# Designing a nanobody against a bacterial DUF4326 domain

The site on this bacterial DUF4326 domain-containing protein is made almost entirely of loops. It mixes aromatic rings, exposed backbone and charges of both signs, so a binder has to cover greasy surfaces while still giving polar groups a partner. Every structure and binding effect described here is predicted by computation, and none has been measured.

Target sequence: MPEVFNLYHGDYPEAAVYIGRGSKYGNPFKVGVDGTRTQVIKLFCDQVLPKLDLRPLIGCDLLCFCHPKPCHGDPILKEVKRRHG

Starting nanobody: QVQLVESGGGLVQPGGRLRLSCAASGFTDPPEWMQWYRQSPGTERELVAAINKGIDETDYGDSVKGRFTISRDNAKTTVYLEMNSLKPEDTATYYCSAIADTRVYWGRGTQVTVSS

Predicted complex (target, then binder):
Amino acid sequence: MPEVFNLYHGDYPEAAVYIGRGSKYGNPFKVGVDGTRTQVIKLFCDQVLPKLDLRPLIGCDLLCFCHPKPCHGDPILKEVKRRHG
Amino acid sequence: QVQLVESGGGLVQPGGRLRLSCAASGFTDPPEWMQWYRQSPGTERELVAAINKGIDETDYGDSVKGRFTISRDNAKTTVYLEMNSLKPEDTATYYCSAIADTRVYWGRGTQVTVSS
């Protein structure tokens, strides 16, 4: 099962895909500026995720600095499975 | 071809200083993140410090906060690590890393040894 890996540890699958800030999969909403963590994840899910082409992520583990805190990576994995799974 | 080349490692006494540099080439635009990791034999590789392209976000491993400073020069696509108050437990291979778009790139590492 694809997982979200924490970039604070350097032991992650070599083929894992960075989905954080600066990538096309990044959450443009910032905690503390655009809302709480829950609110910015919801904004991402409502406004950004539906427009993303997730085909490049099929079967891929993901990387970000946010995990293990809740982040947009978990919704991305769920949506990949829903669309393509 | 993307290349990351670390330099500045060496042998230093406890309490000493070192400055690591990592020159990156082959990037069209400055990487979104540049960072340093380190690894000692028998341990997992761990993040030491990270800095974003805008130089408005930095992060440090708990064991190095207050002693190490990361910086970058986007014009040269180079990241630096200023290491102060070095301890024997800082002994490790230090790796430069960069994140561009969805990919993570790694250098070959440079050895830092802190010993009497």

Residues are numbered sequentially along each chain, without an antibody numbering scheme. Each round mutates the current lead, which is initially the starting nanobody, and is judged against it.

## Round 1: W33Y

The nanobody's W33, in CDR1, hydrogen-bonds to target Y18 and rests against target F65. With tyrosine in its place, the design scores below the current lead. The mutant has no reliably predicted pose, so its contacts cannot be read. Tyrosine is also aromatic and can donate a hydrogen bond, but it probably cannot reproduce both the breadth of the indole ring and the position of its NH.

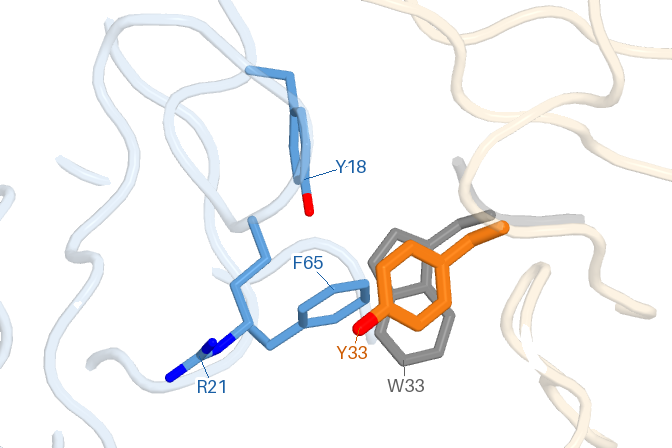
W33Y near target Y18, R21 and F65, with the old side chain in gray, the new one in orange and target residues in blue. Only one of the repeated predictions is pictured each time, with dashes for its possible hydrogen bonds; the description keeps to bonds found in a majority of the models.

## Round 2: I99Y

In CDR3, I99 lies against the rings of target Y18 and F65. The modelled interface deteriorates sharply when it becomes tyrosine, and the nanobody no longer settles into a clear position. A likely explanation is that the space beside these rings suits a compact aliphatic group and cannot take a long, rigid ring with a polar tip.

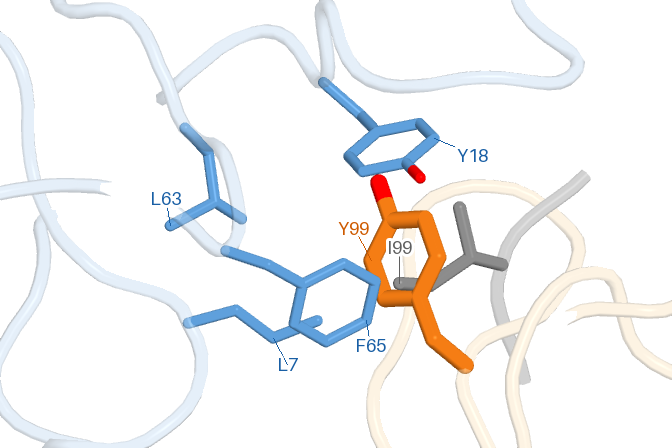
I99Y beside target L7, Y18, L63 and F65.

## Round 3: W33Y/A100Y

This round replaces W33, the partner of target Y18 and F65, together with A100, a CDR3 residue with no lasting target contact. The pair scores below the current lead, and its placement is uncertain. W33Y alone is already unfavorable, so all that can be said of the tyrosine at 100 is that it does not rescue the design.

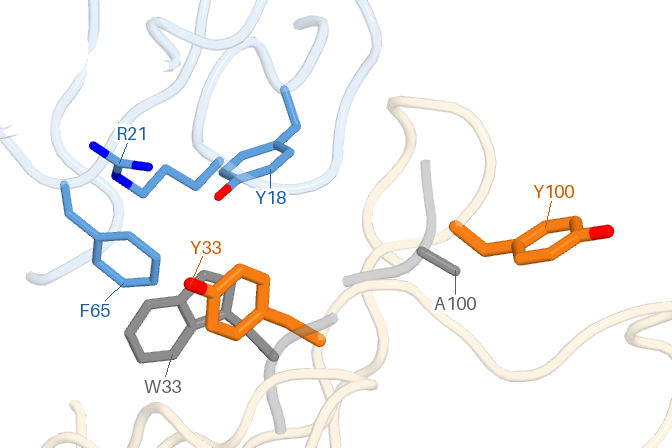
W33Y/A100Y with target Y18, R21 and F65.

## Round 4: T102G

CDR3 residue T102 nestles against target V17 and Y25, while its backbone hydrogen-bonds to the backbone of target Y18. On mutation to glycine, the modelled interface deteriorates, leaving no dependable pose. Glycine could still make the backbone bond in principle. However, it has no side chain to pack, and its flexibility may make the pairing harder to hold.

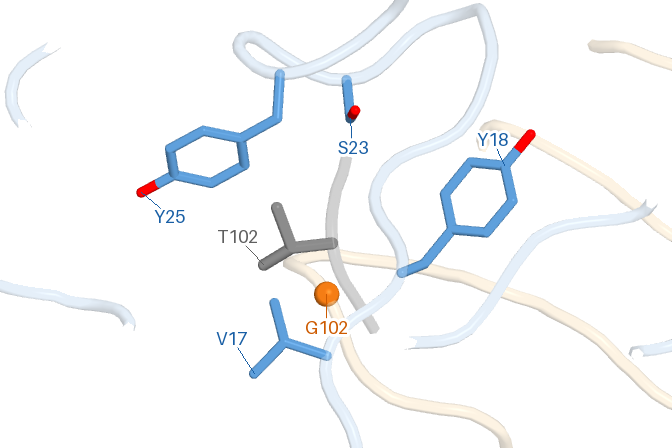
T102G next to target V17, Y18, S23 and Y25.

## Round 5: D101S/T102P

The nanobody's D101 only grazes target Y18, S23 and K24, whereas T102 packs against target V17 and Y25 and pairs with the Y18 backbone. The double mutant scores below the current lead, with no well-defined binding mode. Proline lacks a backbone NH and could disturb the pairing, while serine removes a negative charge near target K24. Either or both may be responsible.

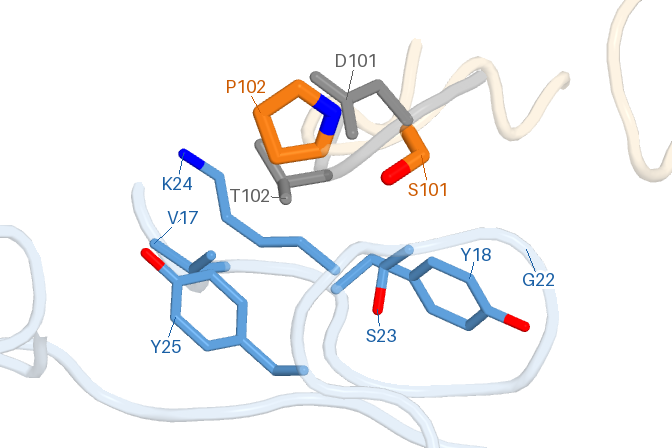
D101S/T102P with target V17, Y18, G22, S23, K24 and Y25.

## Round 6: W33Y/T102G

Both mutated residues normally hold target Y18, W33 through a hydrogen bond and T102 through backbone pairing, and between them they also cover target F65, V17 and Y25. The design scores far below the current lead, a larger drop than either mutation causes alone. The pose is again unresolved. The two losses appear to compound, as might be expected when two supports of the same target residue are weakened together.

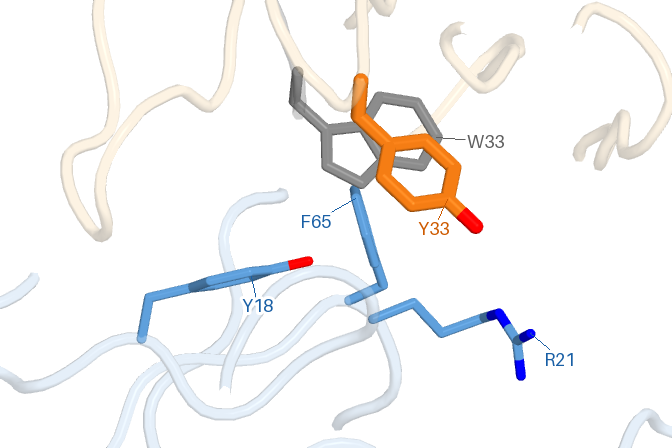
The W33Y mutation of this pair, near target Y18, R21 and F65.

## Round 7: E32Q

E32 in CDR1 leans on target G22. Exchanging it for glutamine leaves the design about level with the current lead. Q32 keeps that packing and adds a hydrogen bond to the G22 backbone. The near-identical shape probably explains the tolerance, but the extra bond brings no clear gain and the mutation is not kept.

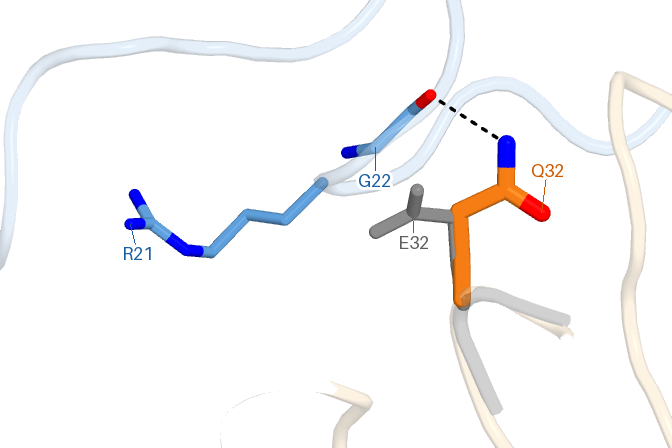
E32Q beside target R21 and G22.

## Round 8: I99L

Here I99, which packs against target Y18 and F65, becomes its isomer leucine. The result scores below the current lead and cannot be placed on the target with confidence. Size and hydrophobicity hardly change, which points to shape. Taken with the tyrosine result, this suggests that the position depends on the particular fit of isoleucine, which branches right next to the backbone.

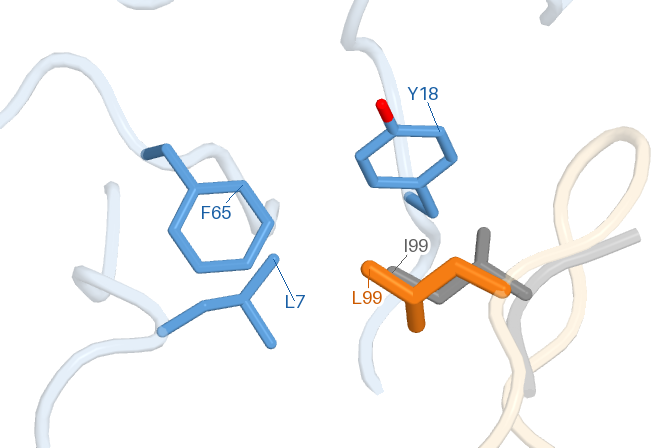
I99L with target L7, Y18 and F65.

## Round 9: T102N

Asparagine replaces T102, the residue that touches target V17 and Y25 and pairs with the Y18 backbone. The modelled interface deteriorates, and no trustworthy pose emerges. Like glycine, asparagine lacks threonine's methyl group and its branch at the beta carbon. Those features plausibly supply the packing and favor an extended backbone suited to pairing.

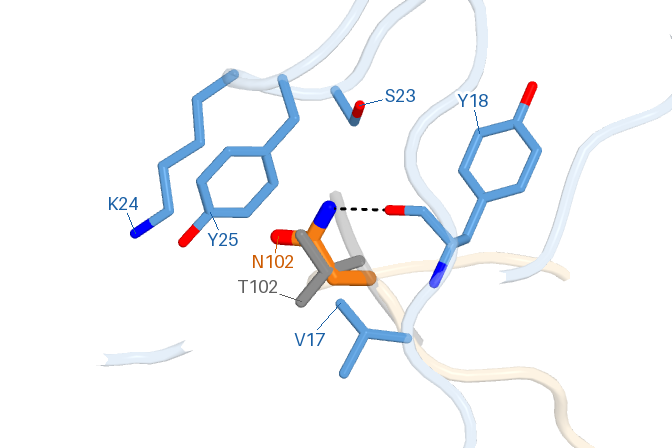
T102N near target V17, Y18, S23, K24 and Y25.

## Round 10: D101N

D101 makes only glancing contact with target Y18, S23 and K24. Its neutral counterpart, asparagine, scores below the current lead, with the binding mode left in doubt. Such light contacts do not explain the loss. The carboxylate may be attracted to target K24 from a distance, or it may help to shape CDR3.

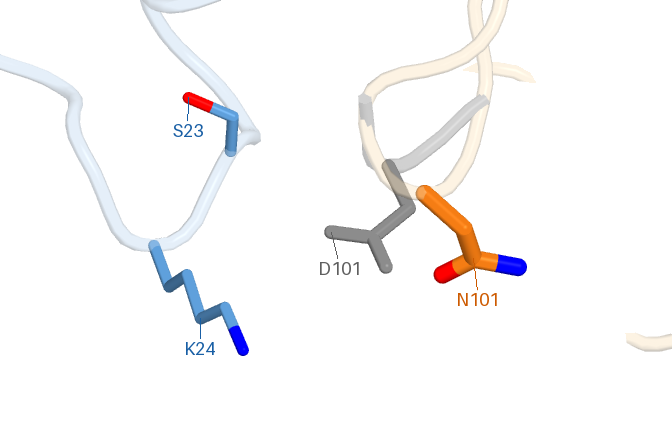
D101N facing target S23 and K24.

## Round 11: I99M/D101W

These mutations alter I99, against target Y18 and F65, and D101, at the fringe of target Y18, S23 and K24. Together they make the modelled interface deteriorate, and the complex has no settled arrangement. Methionine gives up the branched shape at 99, and tryptophan trades the charge at 101 for bulk. Both fit the earlier losses at these positions, though their shares cannot be separated.

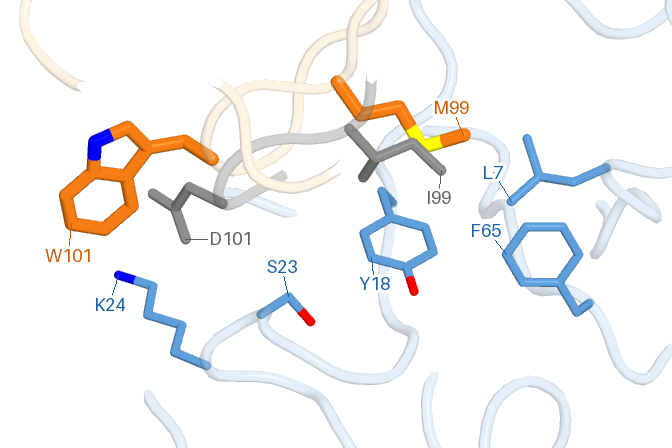
I99M/D101W with target L7, Y18, S23, K24 and F65.

## Round 12: I99L/T102M

I99 and T102 both meet target Y18, with I99 also reaching target F65 and T102 reaching target V17 and Y25. This variant scores below the current lead and yields no pose firm enough to interpret. I99L could account for the drop by itself, and a longer hydrophobic side chain at 102 does not make up for it.

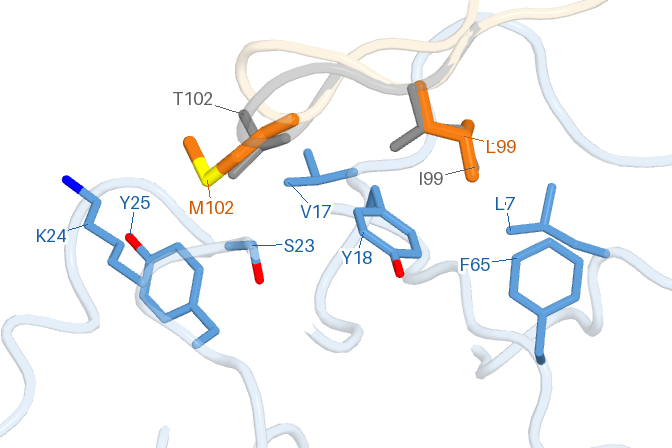
I99L/T102M among target L7, V17, Y18, S23, K24, Y25 and F65.

## Round 13: E57T/T102P

E57 in CDR2 forms salt bridges with target R21 and K30, and T102 anchors CDR3 to target V17, Y18 and Y25. With both mutated, the modelled interface deteriorates and the nanobody's position becomes uncertain. Threonine cannot form a salt bridge, and proline may disrupt the backbone pairing. Neither is tested alone, so the importance of E57 remains open.

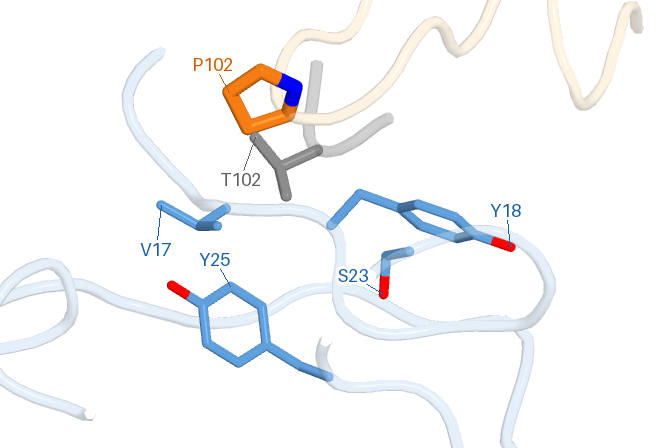
The T102P mutation of this pair, beside target V17, Y18, S23 and Y25.

## Round 14: R103I

R103 in CDR3 just brushes target Y18. The isoleucine variant scores above the current lead and takes its place. I103 makes no persistent contact with the target, and elsewhere the nanobody's E44 stops packing against target D11, a residue of the same charge.

The contacts give no clear reason for the gain. A beta-branched residue may steady the backbone next to T102, or removing a positive charge may ease the approach to a patch that carries target R21 and K24.

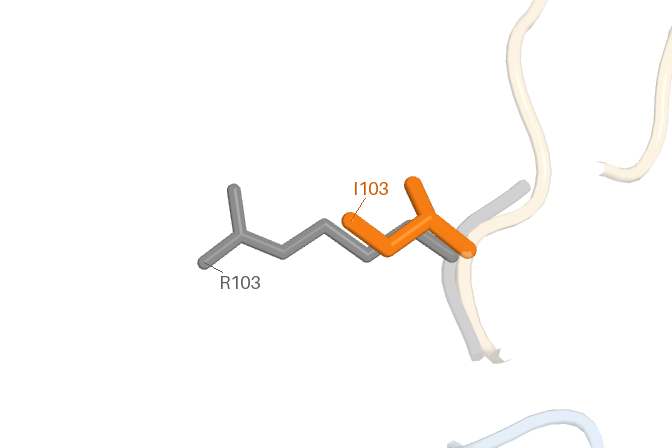
R103I, with no target residue close enough to be drawn.

## Round 15: N52S/D59I

On the lead that now carries R103I, two CDR2 residues change. N52 has no regular target contact, and D59 both hydrogen-bonds to target Y8 and packs against it. The modelled interface improves greatly, and this design becomes the current lead.

S52 hydrogen-bonds to target R21. I59 gives up the hydrogen bond to target Y8 but packs against both Y8 and F65. Elsewhere, the nanobody's E32 gains a salt bridge to target R21, and framework residues Y37 and R45 settle against target G10, with Y37 losing some packing on target L7.

An aliphatic side chain probably suits the two aromatic rings better than a carboxylate, which is costly to shield from water. The short serine may leave room for target R21 while offering it a partner. Because the mutations arrive together, the gain belongs to the pair.

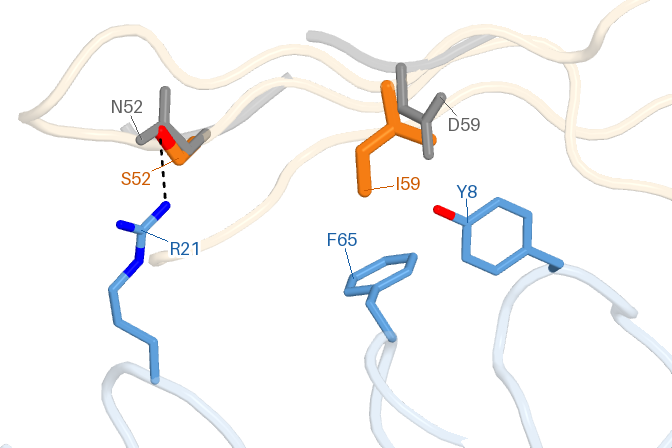
N52S/D59I with target Y8, R21 and F65.

## Round 16: G54D/I55G

Neither G54 nor I55, both in CDR2, keeps up any contact with the target. Mutating them gives a design that scores about the same as the current lead, which stays in place. D54 comes only marginally into contact with target R21, G55 remains clear of the target, and the nanobody's W33 picks up packing against R21. This part of the loop seems too peripheral to matter much.

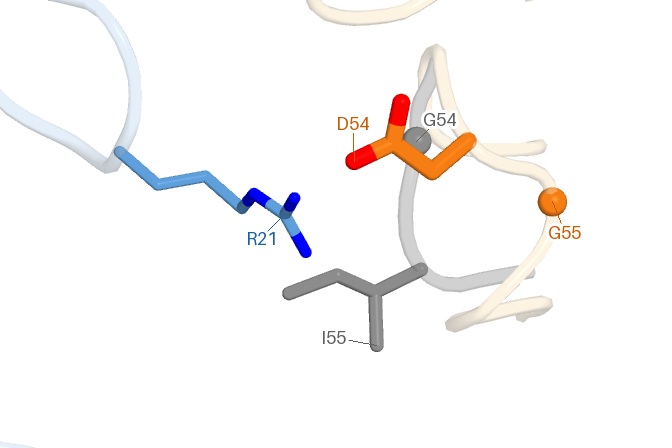
G54D/I55G near target R21, with the old binder laid onto the new pose.

## Round 17: G54D

G54, which has no stable contact with the target, now becomes aspartate on its own. The modelled interface is essentially unchanged in quality, and the mutation is not adopted. D54 again skims target R21, while the nanobody's W33 packs against R21 and its L47 against target F65. An extra acid may add little because the arginine already has E32, S52 and E57 as partners. The similar result in the previous round suggests that I55G has little effect either.

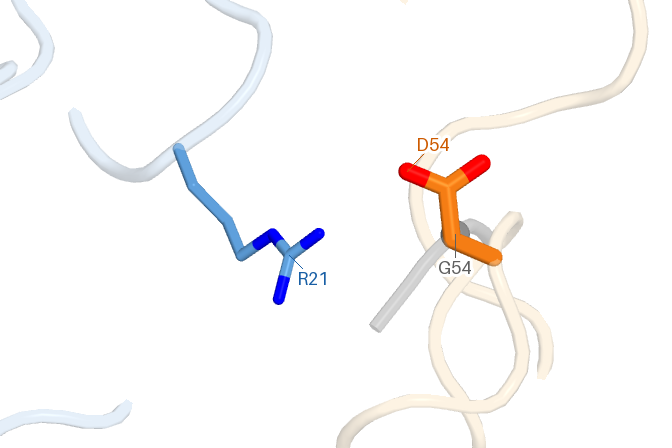
G54D near target R21.

## The resulting design: N52S/D59I/R103I

The best design is the one from round 15, carrying N52S/D59I/R103I. It scores far above the starting nanobody, and its interface is predicted with confidence.

Final nanobody: QVQLVESGGGLVQPGGRLRLSCAASGFTDPPEWMQWYRQSPGTERELVAAISKGIDETIYGDSVKGRFTISRDNAKTTVYLEMNSLKPEDTATYYCSAIADTIVYWGRGTQVTVSS

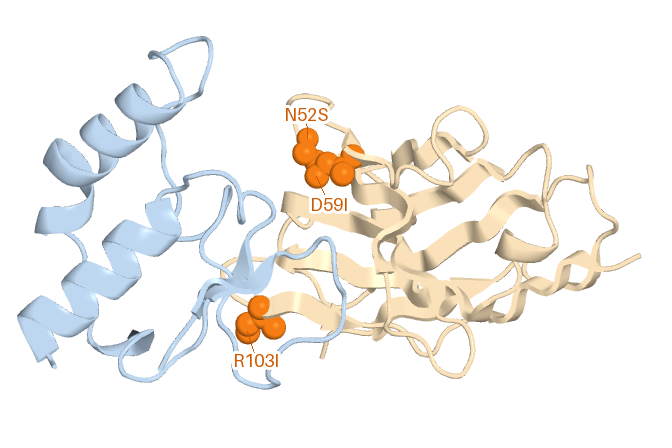
The whole final complex, with the target in pale blue, the nanobody in pale orange and the side chains that differ from the start as orange spheres.

## What this target wants from a binder

The predictions favor a closely fitted cover for target Y18 and F65. On the nanobody, that means tryptophan at 33, isoleucine at 99 and threonine at 102, with the backbone of 102 free to pair with the target. They also favor keeping the aspartate at 101, despite its slight contacts, and isoleucine over arginine at 103.

In CDR2, the favored combination is a hydrophobic residue at 59, against target Y8 and F65, with a small hydroxyl at 52. Target R21 is then met by the nanobody's S52, E32 and E57. Glutamine is tolerated at 32, although it is tested only before that salt bridge appears.

The framework carries the other side of the modelled interface. The nanobody's R45 and L47 pair with the backbone of target G10 and Y8, its Y37 bonds to the backbone of target L7, and its W106 holds target Y12. These positions are not mutated, so their importance is inferred from structure alone.

The predictions argue against tyrosine at 33, a bulkier or differently branched residue at 99, glycine or asparagine at 102, and loss of the charge at 101. Even conservative swaps are costly around target Y18, whereas the changes tried at 54 and 55 offer no predicted gain in binding.